# Designing a minibinder against putative enoyl-CoA hydratase 1

The target is putative enoyl-CoA hydratase 1 from Pseudomonadota, possibly a single domain of it: MSDTIHYQDAEGLKKLISPELGAWSPSVKVTQDMINQFAELSGDRMWLHVDVERCKTQSPFGGKTIAHGFLLLSMISRFQTLPDVSTIVTGYRHMMNYGSDKLRFLNPVVVDSEIRARSRIKDIEVANGKTKVTSETELAAVGSDKPALIYEMAFVFV

The starting minibinder: GAAQARQQFANAKEMFAEYGPKSYMAVMVAEAYINNLEKELEQMKKDGNASPKEYEEMKKVLDEMKAYLEEQYKKANQ

Every structure and every binding outcome below is computed from models, not measured, so read each one as a prediction.

## Two helices against Gln58 and Pro60

The first design carries Tyr19His, Met28Phe and Val29Ala. Together they are predicted to weaken binding relative to the parent, here the starting binder, which stays in place. Binder Tyr19 packs on the target's Met46 and Trp47, but His19 keeps only Met46. Phe28 holds the target's Phe61 and adds Pro108, while Ala29 makes only faint contact with Leu48 and Pro60, where Val29 packed on Pro60. The lost nonpolar surface at 19 and 29 may outweigh the gain at 28.

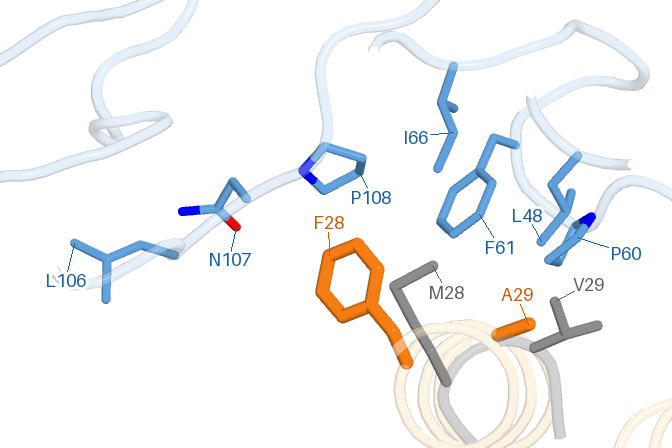
Met28Phe and Val29Ala near target residues Leu48, Pro60, Phe61, Ile66, Leu106, Asn107 and Pro108, with the old side chains in gray, the new ones in orange and the target in blue. These views use one predicted model apiece and draw its polar contacts as dashes; the text follows the consensus of the predictions, so the two can differ.

Next come Asn11Phe, in helix 1, and Asn35Glu, in helix 2. What they do, basically, is leave predicted binding as it was, and the parent stays. Phe11 packs on the target's Gln58 just as Asn11 does, and residue 35 has no steady contact before or after. Nearby, binder Met25 trades the target's His49 for Trp47.

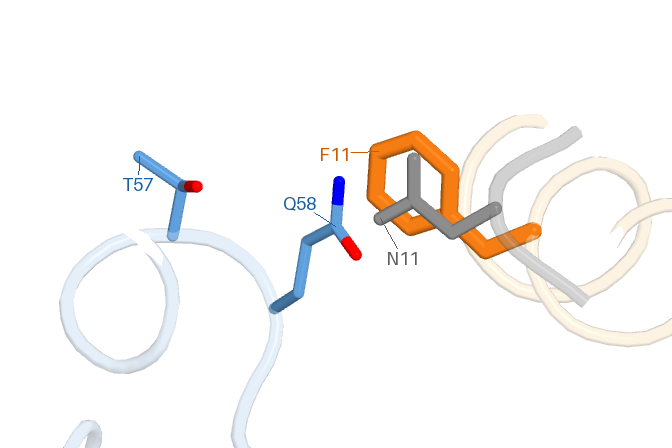
Asn11Phe beside target residues Thr57 and Gln58.

Asn11Glu puts a different side chain at the same position, as a lone mutation. It is predicted to weaken binding, so the parent is kept. The contact with the target's Gln58 is gone, because the model no longer places Glu11 reliably. One inference is that a charged side chain is costlier to bury here than neutral Asn or Phe.

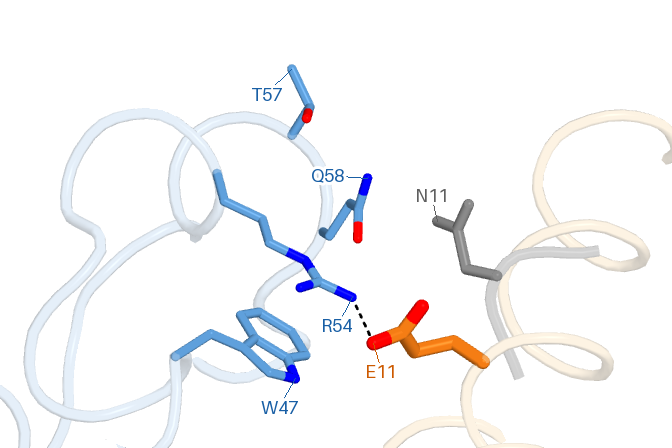
Asn11Glu and the target residues around it, Trp47, Arg54, Thr57 and Gln58.

Gln8Glu is also a single change, earlier in helix 1. Binding is predicted to be unchanged relative to the parent, which carries on. Neither side chain has a steady target contact, so the added negative charge probably has little to act on.

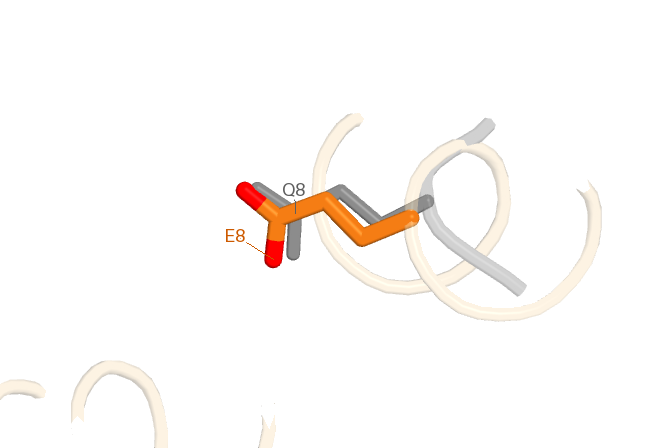
Gln8Glu, with no target residue close enough to be drawn.

The next design pairs Met15Tyr in helix 1 with Tyr33Leu in helix 2. The pair is predicted to reduce binding sharply, and the parent stays. In the parent, Met15 packs on the target's Trp47, while Tyr33 packs on Pro60 and its side chain hydrogen-bonds to the backbone of Gln58. Neither replacement is placed with confidence. Leu cannot make that hydrogen bond, which may be part of the loss, but the two changes can't be separated.

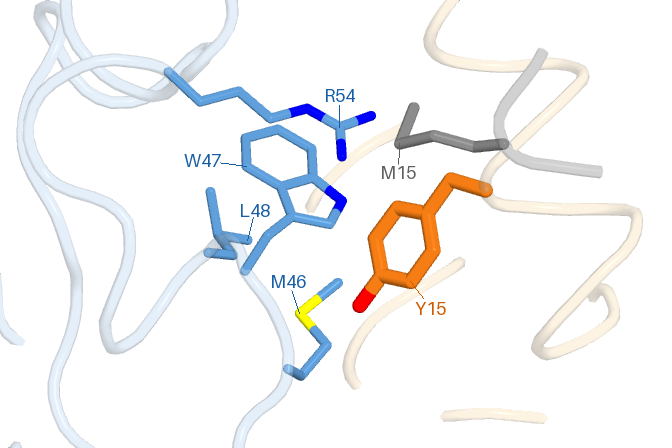
Met15Tyr among target residues Met46, Trp47, Leu48 and Arg54.

Glu14Asp, Tyr33His and Asn36Glu arrive together. Binding is predicted to be much weaker than in the parent, which is retained. Tyr33 and Asn36 both hydrogen-bond through their side chains to the target's backbone, at Gln58 and Pro60 respectively. With all three mutations in place, none of the new residues has a dependable position. Losing both anchors at once is a plausible cause, though no single change can be blamed.

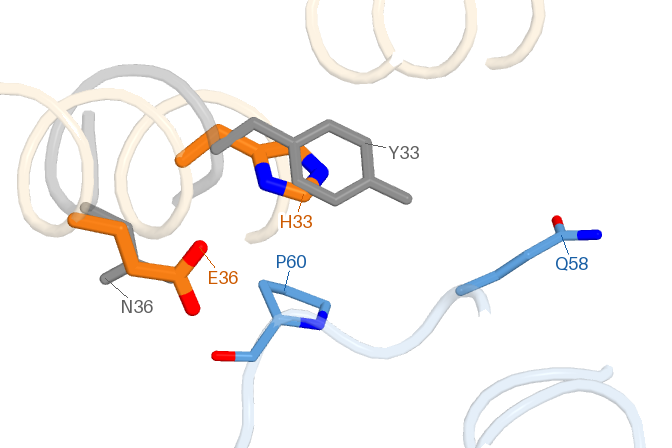
Tyr33His and Asn36Glu beside target residues Gln58 and Pro60.

## The Arg54 side and the turn between helices

Glu18Gly is the only mutation in the next design. It is predicted to improve binding, and this design becomes the new parent. Glu18 had formed a salt bridge with the target's Arg54, and Gly18 touches nothing steadily. In exchange, binder Asn11 now packs on the target's Trp47 and hydrogen-bonds to both Arg54 and Gln58. Perhaps removing the long, charged side chain lets Asn11 take over as Arg54's partner.

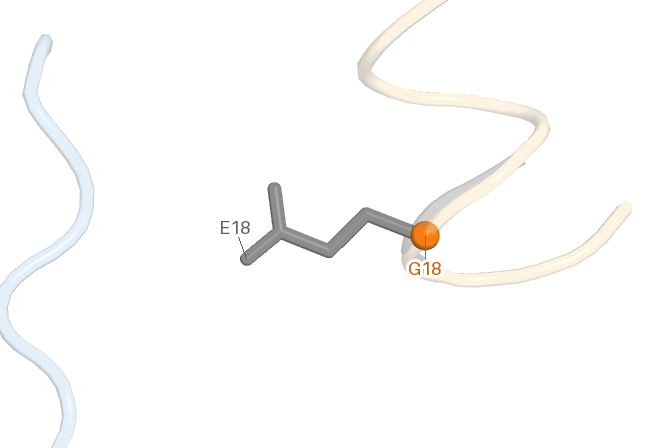
Glu18Gly, with the old binder laid onto the new pose and no target residue close enough to be drawn.

Lys22Ser sits in the loop between helices 1 and 2. What it does, basically, is leave binding as it was, according to the prediction, so the Gly18 parent continues. Neither Lys22 nor Ser22 has a steady target contact, which fits a position that tolerates losing its charge.

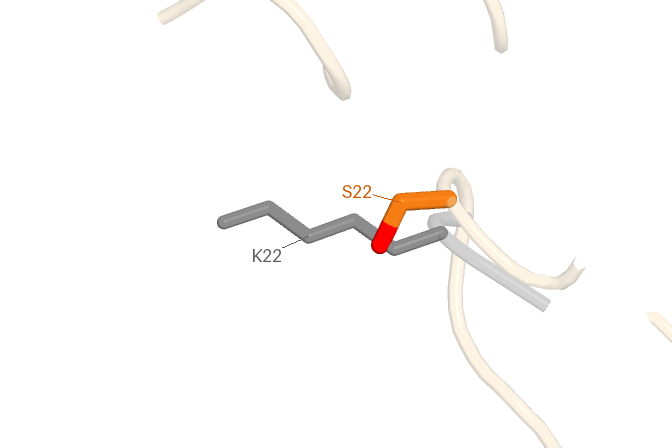
Lys22Ser, with no target residue close enough to be drawn.

## Helix 2 across Pro60 and Phe61

Met15Tyr returns here, joined by Met28Phe and Ala32Tyr. The trio is predicted to weaken binding severely, and the parent stays. In the parent, Met15 packs on the target's Met46, Met28 on Asn107 and Pro108, and Ala32 on Pro60 and Phe61. None of the three aromatic replacements settles into a reliable pose. Added bulk is a reasonable suspect, especially at small Ala32, but the design doesn't show which change matters most.

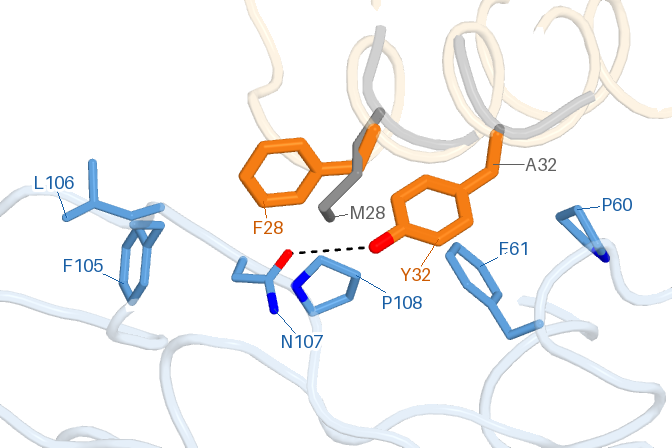
Met28Phe and Ala32Tyr near target residues Pro60, Phe61, Phe105, Leu106, Asn107 and Pro108.

The next pair is Asn11Val and Tyr33Trp. Binding is predicted to fall far below the parent, which is kept. Val11 still packs on the target's Trp47 and Gln58 but loses the hydrogen bonds to Arg54 and Gln58. Trp33 packs on Gln58, Ser59 and Pro60, yet gives up Tyr33's hydrogen bond to the backbone of Gln58. More packing doesn't seem to make up for the lost polar contacts.

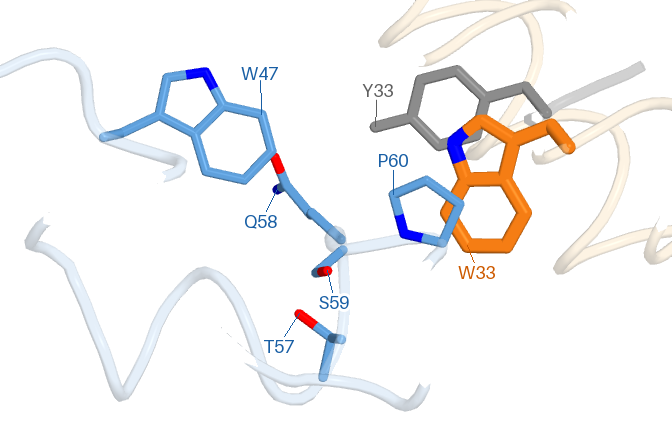
Tyr33Trp among target residues Trp47, Thr57, Gln58, Ser59 and Pro60.

Tyr24Leu and Ala32Leu both fall in helix 2. Together they are predicted to weaken binding, and the parent remains. Leu24 loses the packing that Tyr24 makes on the target's Phe105, while Leu32 still packs on Pro60 and Phe61, as Ala32 does. Binder Asn36 also loses its hydrogen bond to the backbone of Pro60. The larger residue at 32 may disturb its neighbors, but the pairing leaves that open.

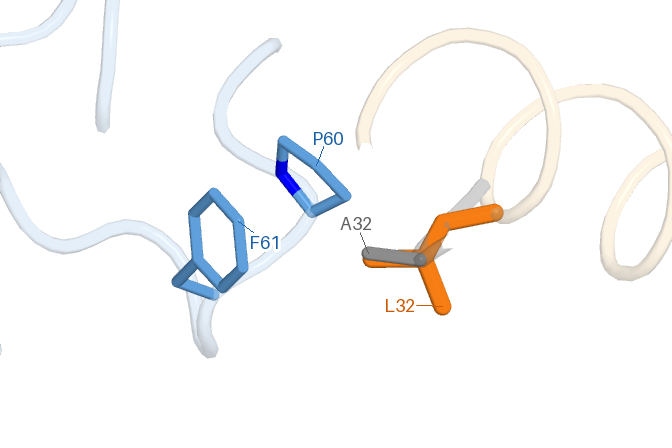
Ala32Leu against target residues Pro60 and Phe61.

Phe9Leu and Met15Leu trade one nonpolar side chain for another in helix 1. They are predicted to have no effect on binding, so the parent stands. Residue 9 has no steady target contact either way, and Leu15 packs on the target's Met46 just as Met15 does. Binder Tyr19 gains contacts with the target's Asp44 and His49, while Met25 swaps Met46 for His49.

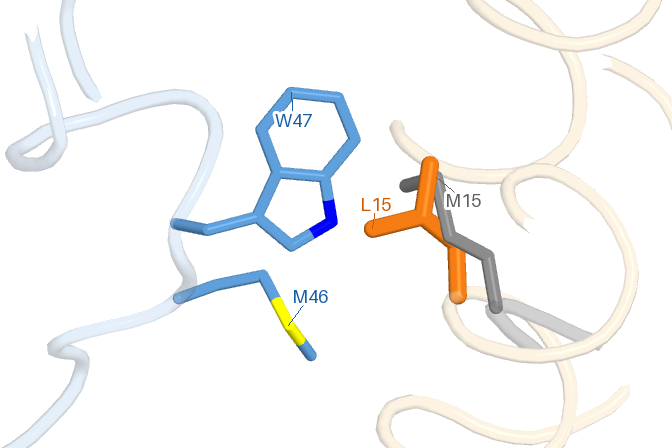
Met15Leu beside target residues Met46 and Trp47.

## The Phe105 to Pro108 stretch

Glu14Asp, Met25Leu and Met28Lys make up the next design. Binding is predicted to be improved relative to the parent, and this design takes its place. Asp14 loses Glu14's salt bridge with the target's Arg54. Leu25 keeps Ile66 but drops Met46, and Lys28 keeps Pro108. Meanwhile binder Tyr24, which already packs on Phe105, extends onto Leu106 and Asn107. That broader aromatic contact may help, though the three mutations share the credit.

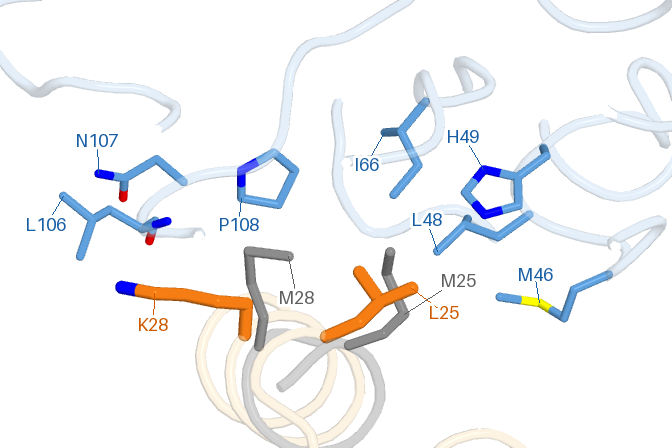
Met25Leu and Met28Lys near target residues Met46, Leu48, His49, Ile66, Leu106, Asn107 and Pro108.

Gln8Glu reappears, now with Tyr73Lys in helix 3. What the pair does, basically, is boost predicted binding, and it is carried forward as the parent. Neither position has a steady target contact before or after, so the contacts don't explain the gain. Gln8Glu alone made no difference in the starting binder, but that doesn't prove Tyr73Lys is responsible here.

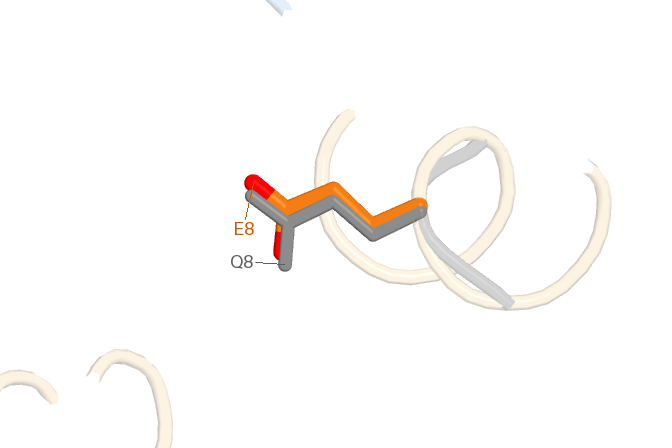
Gln8Glu, with no target residue close enough to be drawn.

Asn11Gln, Tyr24Thr and Tyr33Trp change three contact residues at once. They are predicted to reduce binding greatly, leaving the parent in place. In the parent, Asn11 hydrogen-bonds to the target's Arg54 and Gln58, Tyr24 packs along Phe105, Leu106 and Asn107, and Tyr33 holds Gln58 and Pro60. The model gives no trustworthy position for any replacement. Losing two tyrosines may well contribute, but the effects can't be divided.

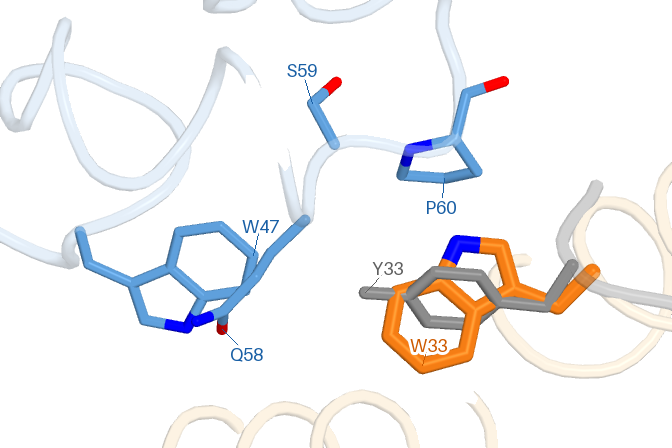
Tyr33Trp, with the variant laid onto the earlier design's pose, near target residues Trp47, Gln58, Ser59 and Pro60.

Tyr24Gln comes with Tyr33Ala. The pair is predicted to weaken binding by a wide margin, and the parent stays. Gln24 has no steady contact where Tyr24 packed on three target residues, and Ala33 only grazes Pro60, without the hydrogen bond to Gln58's backbone. Both changes remove an aromatic ring, which probably costs much of the nonpolar contact.

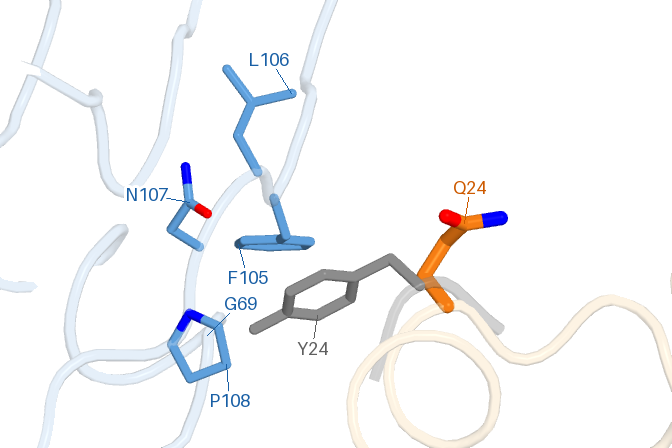
Tyr24Gln near target residues Gly69, Phe105, Leu106, Asn107 and Pro108.

Val29Phe is a lone mutation in helix 2. Predicted binding is far weaker than the parent's, so the parent is kept. Val29 packs on the target's Phe61. Phe29 reaches Trp47, Leu48 and Pro60 instead, and binder Asn11 loses its packing on Trp47. The larger ring probably crowds this spot and displaces better contacts.

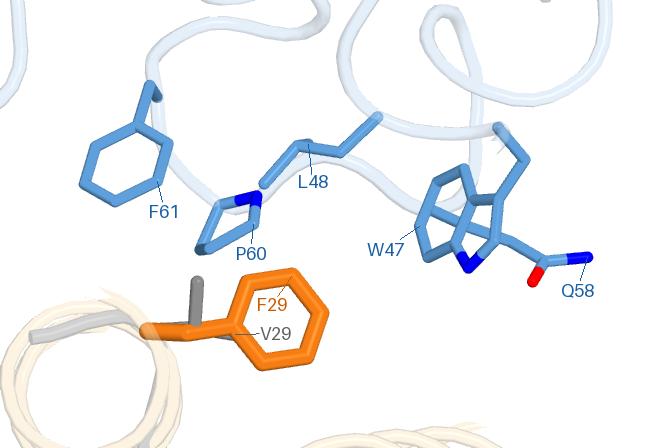
Val29Phe among target residues Trp47, Leu48, Gln58, Pro60 and Phe61.

Tyr24Thr, Leu25Met and Val29Ile are tried together. They are predicted to weaken binding, and the parent holds. Thr24 packs only on the target's Leu106 and gains a hydrogen bond to Arg104. Met25 leaves Ile66 for Phe105, Asn107 and Pro108, while Ile29 keeps Phe61 and adds Leu48. Binder Lys28 loses its hydrogen bond to Asn107 and lies near the target's Lys146, where like charges should repel.

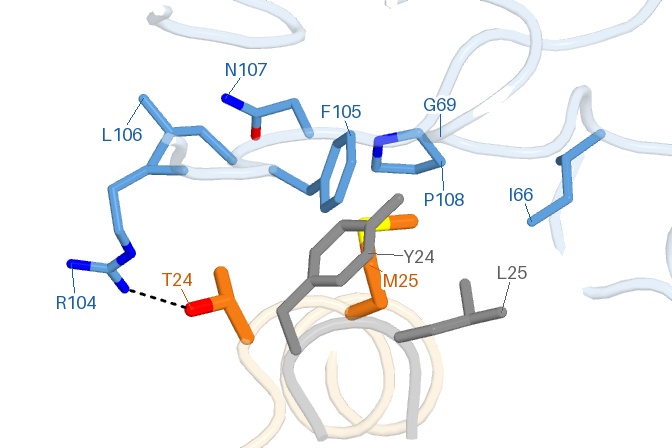
Tyr24Thr and Leu25Met near target residues Ile66, Gly69, Arg104, Phe105, Leu106, Asn107 and Pro108.

Leu25Val is paired with Tyr33Leu. Binding is predicted to be strongly reduced, and the parent is unchanged. Val25 makes only slight contact with the target's Met46, Leu48 and Ile66, where Leu25 packs firmly on Ile66. Leu33 still packs on Pro60 but can't replace Tyr33's hydrogen bond to the backbone of Gln58, a likely part of the cost.

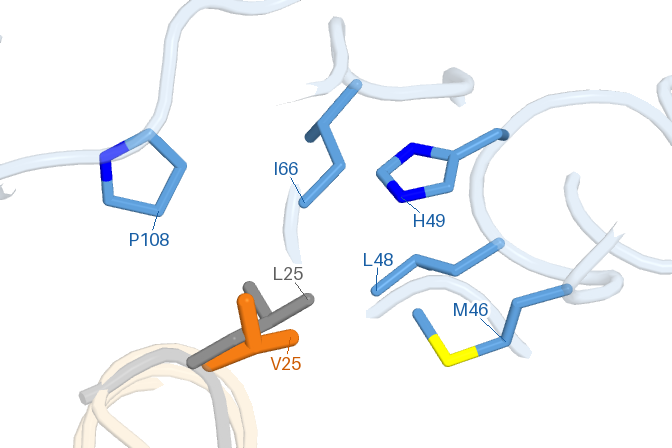
Leu25Val near target residues Met46, Leu48, His49, Ile66 and Pro108.

The best design overall is therefore the one that added Gln8Glu and Tyr73Lys, on top of Glu18Gly, Glu14Asp, Met25Leu and Met28Lys. Its predicted binding is far better than the starting binder's: GAAQARQEFANAKDMFAGYGPKSYLAVKVAEAYINNLEKELEQMKKDGNASPKEYEEMKKVLDEMKAYLEEQKKKANQ

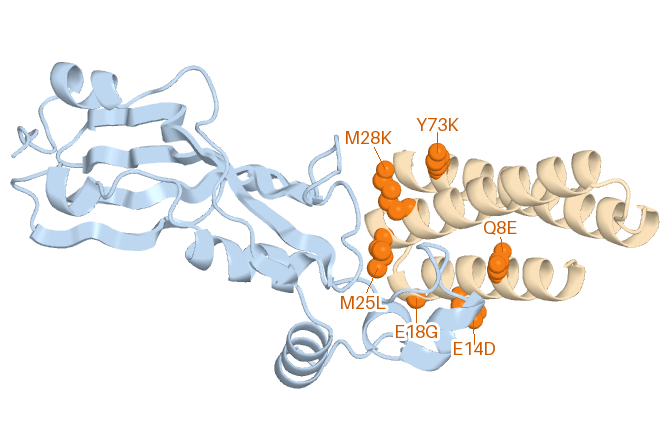
The whole final complex, with the target in pale blue, the binder in pale orange and the side chains that differ from the start as orange spheres.

## What this target wants from a binder

The predictions favor a binder whose helix 2 lies along the target's Pro60 and Phe61 and reaches the Phe105 to Pro108 stretch. Tyr33 looks central: it combines packing on Pro60 with a hydrogen bond to the backbone of Gln58. Leu, His, Trp and Ala there all appear in much weaker designs, though always with other mutations. Asn36 adds a hydrogen bond to Pro60's backbone, and its one replacement, Glu, came in a poor combination.

At 24, an aromatic side chain suits Phe105, Leu106 and Asn107, and Leu, Thr and Gln all sit in weaker designs. Leu at 25 and Lys at 28 belong to an improved combination, with Leu25 on Ile66 and Lys28 reaching Asn107 and Pro108. Space is limited at 29, where Phe alone is costly, and small Ala remains the safest choice at 32.

On helix 1, a neutral polar Asn at 11 can serve Arg54 and Gln58 once Glu18 becomes Gly, the clearest single improvement. Glu at 11 is best avoided. A flexible nonpolar residue, Met or Leu, fits at 15, while Tyr there appears only in much weaker designs.

Positions 8 and 22 tolerate change, and the gain that came with Tyr73Lys remains unexplained. Overall, the predictions favor keeping the paired polar and nonpolar contacts around Gln58 and Pro60, and avoiding extra bulk where helix 2 already fits closely.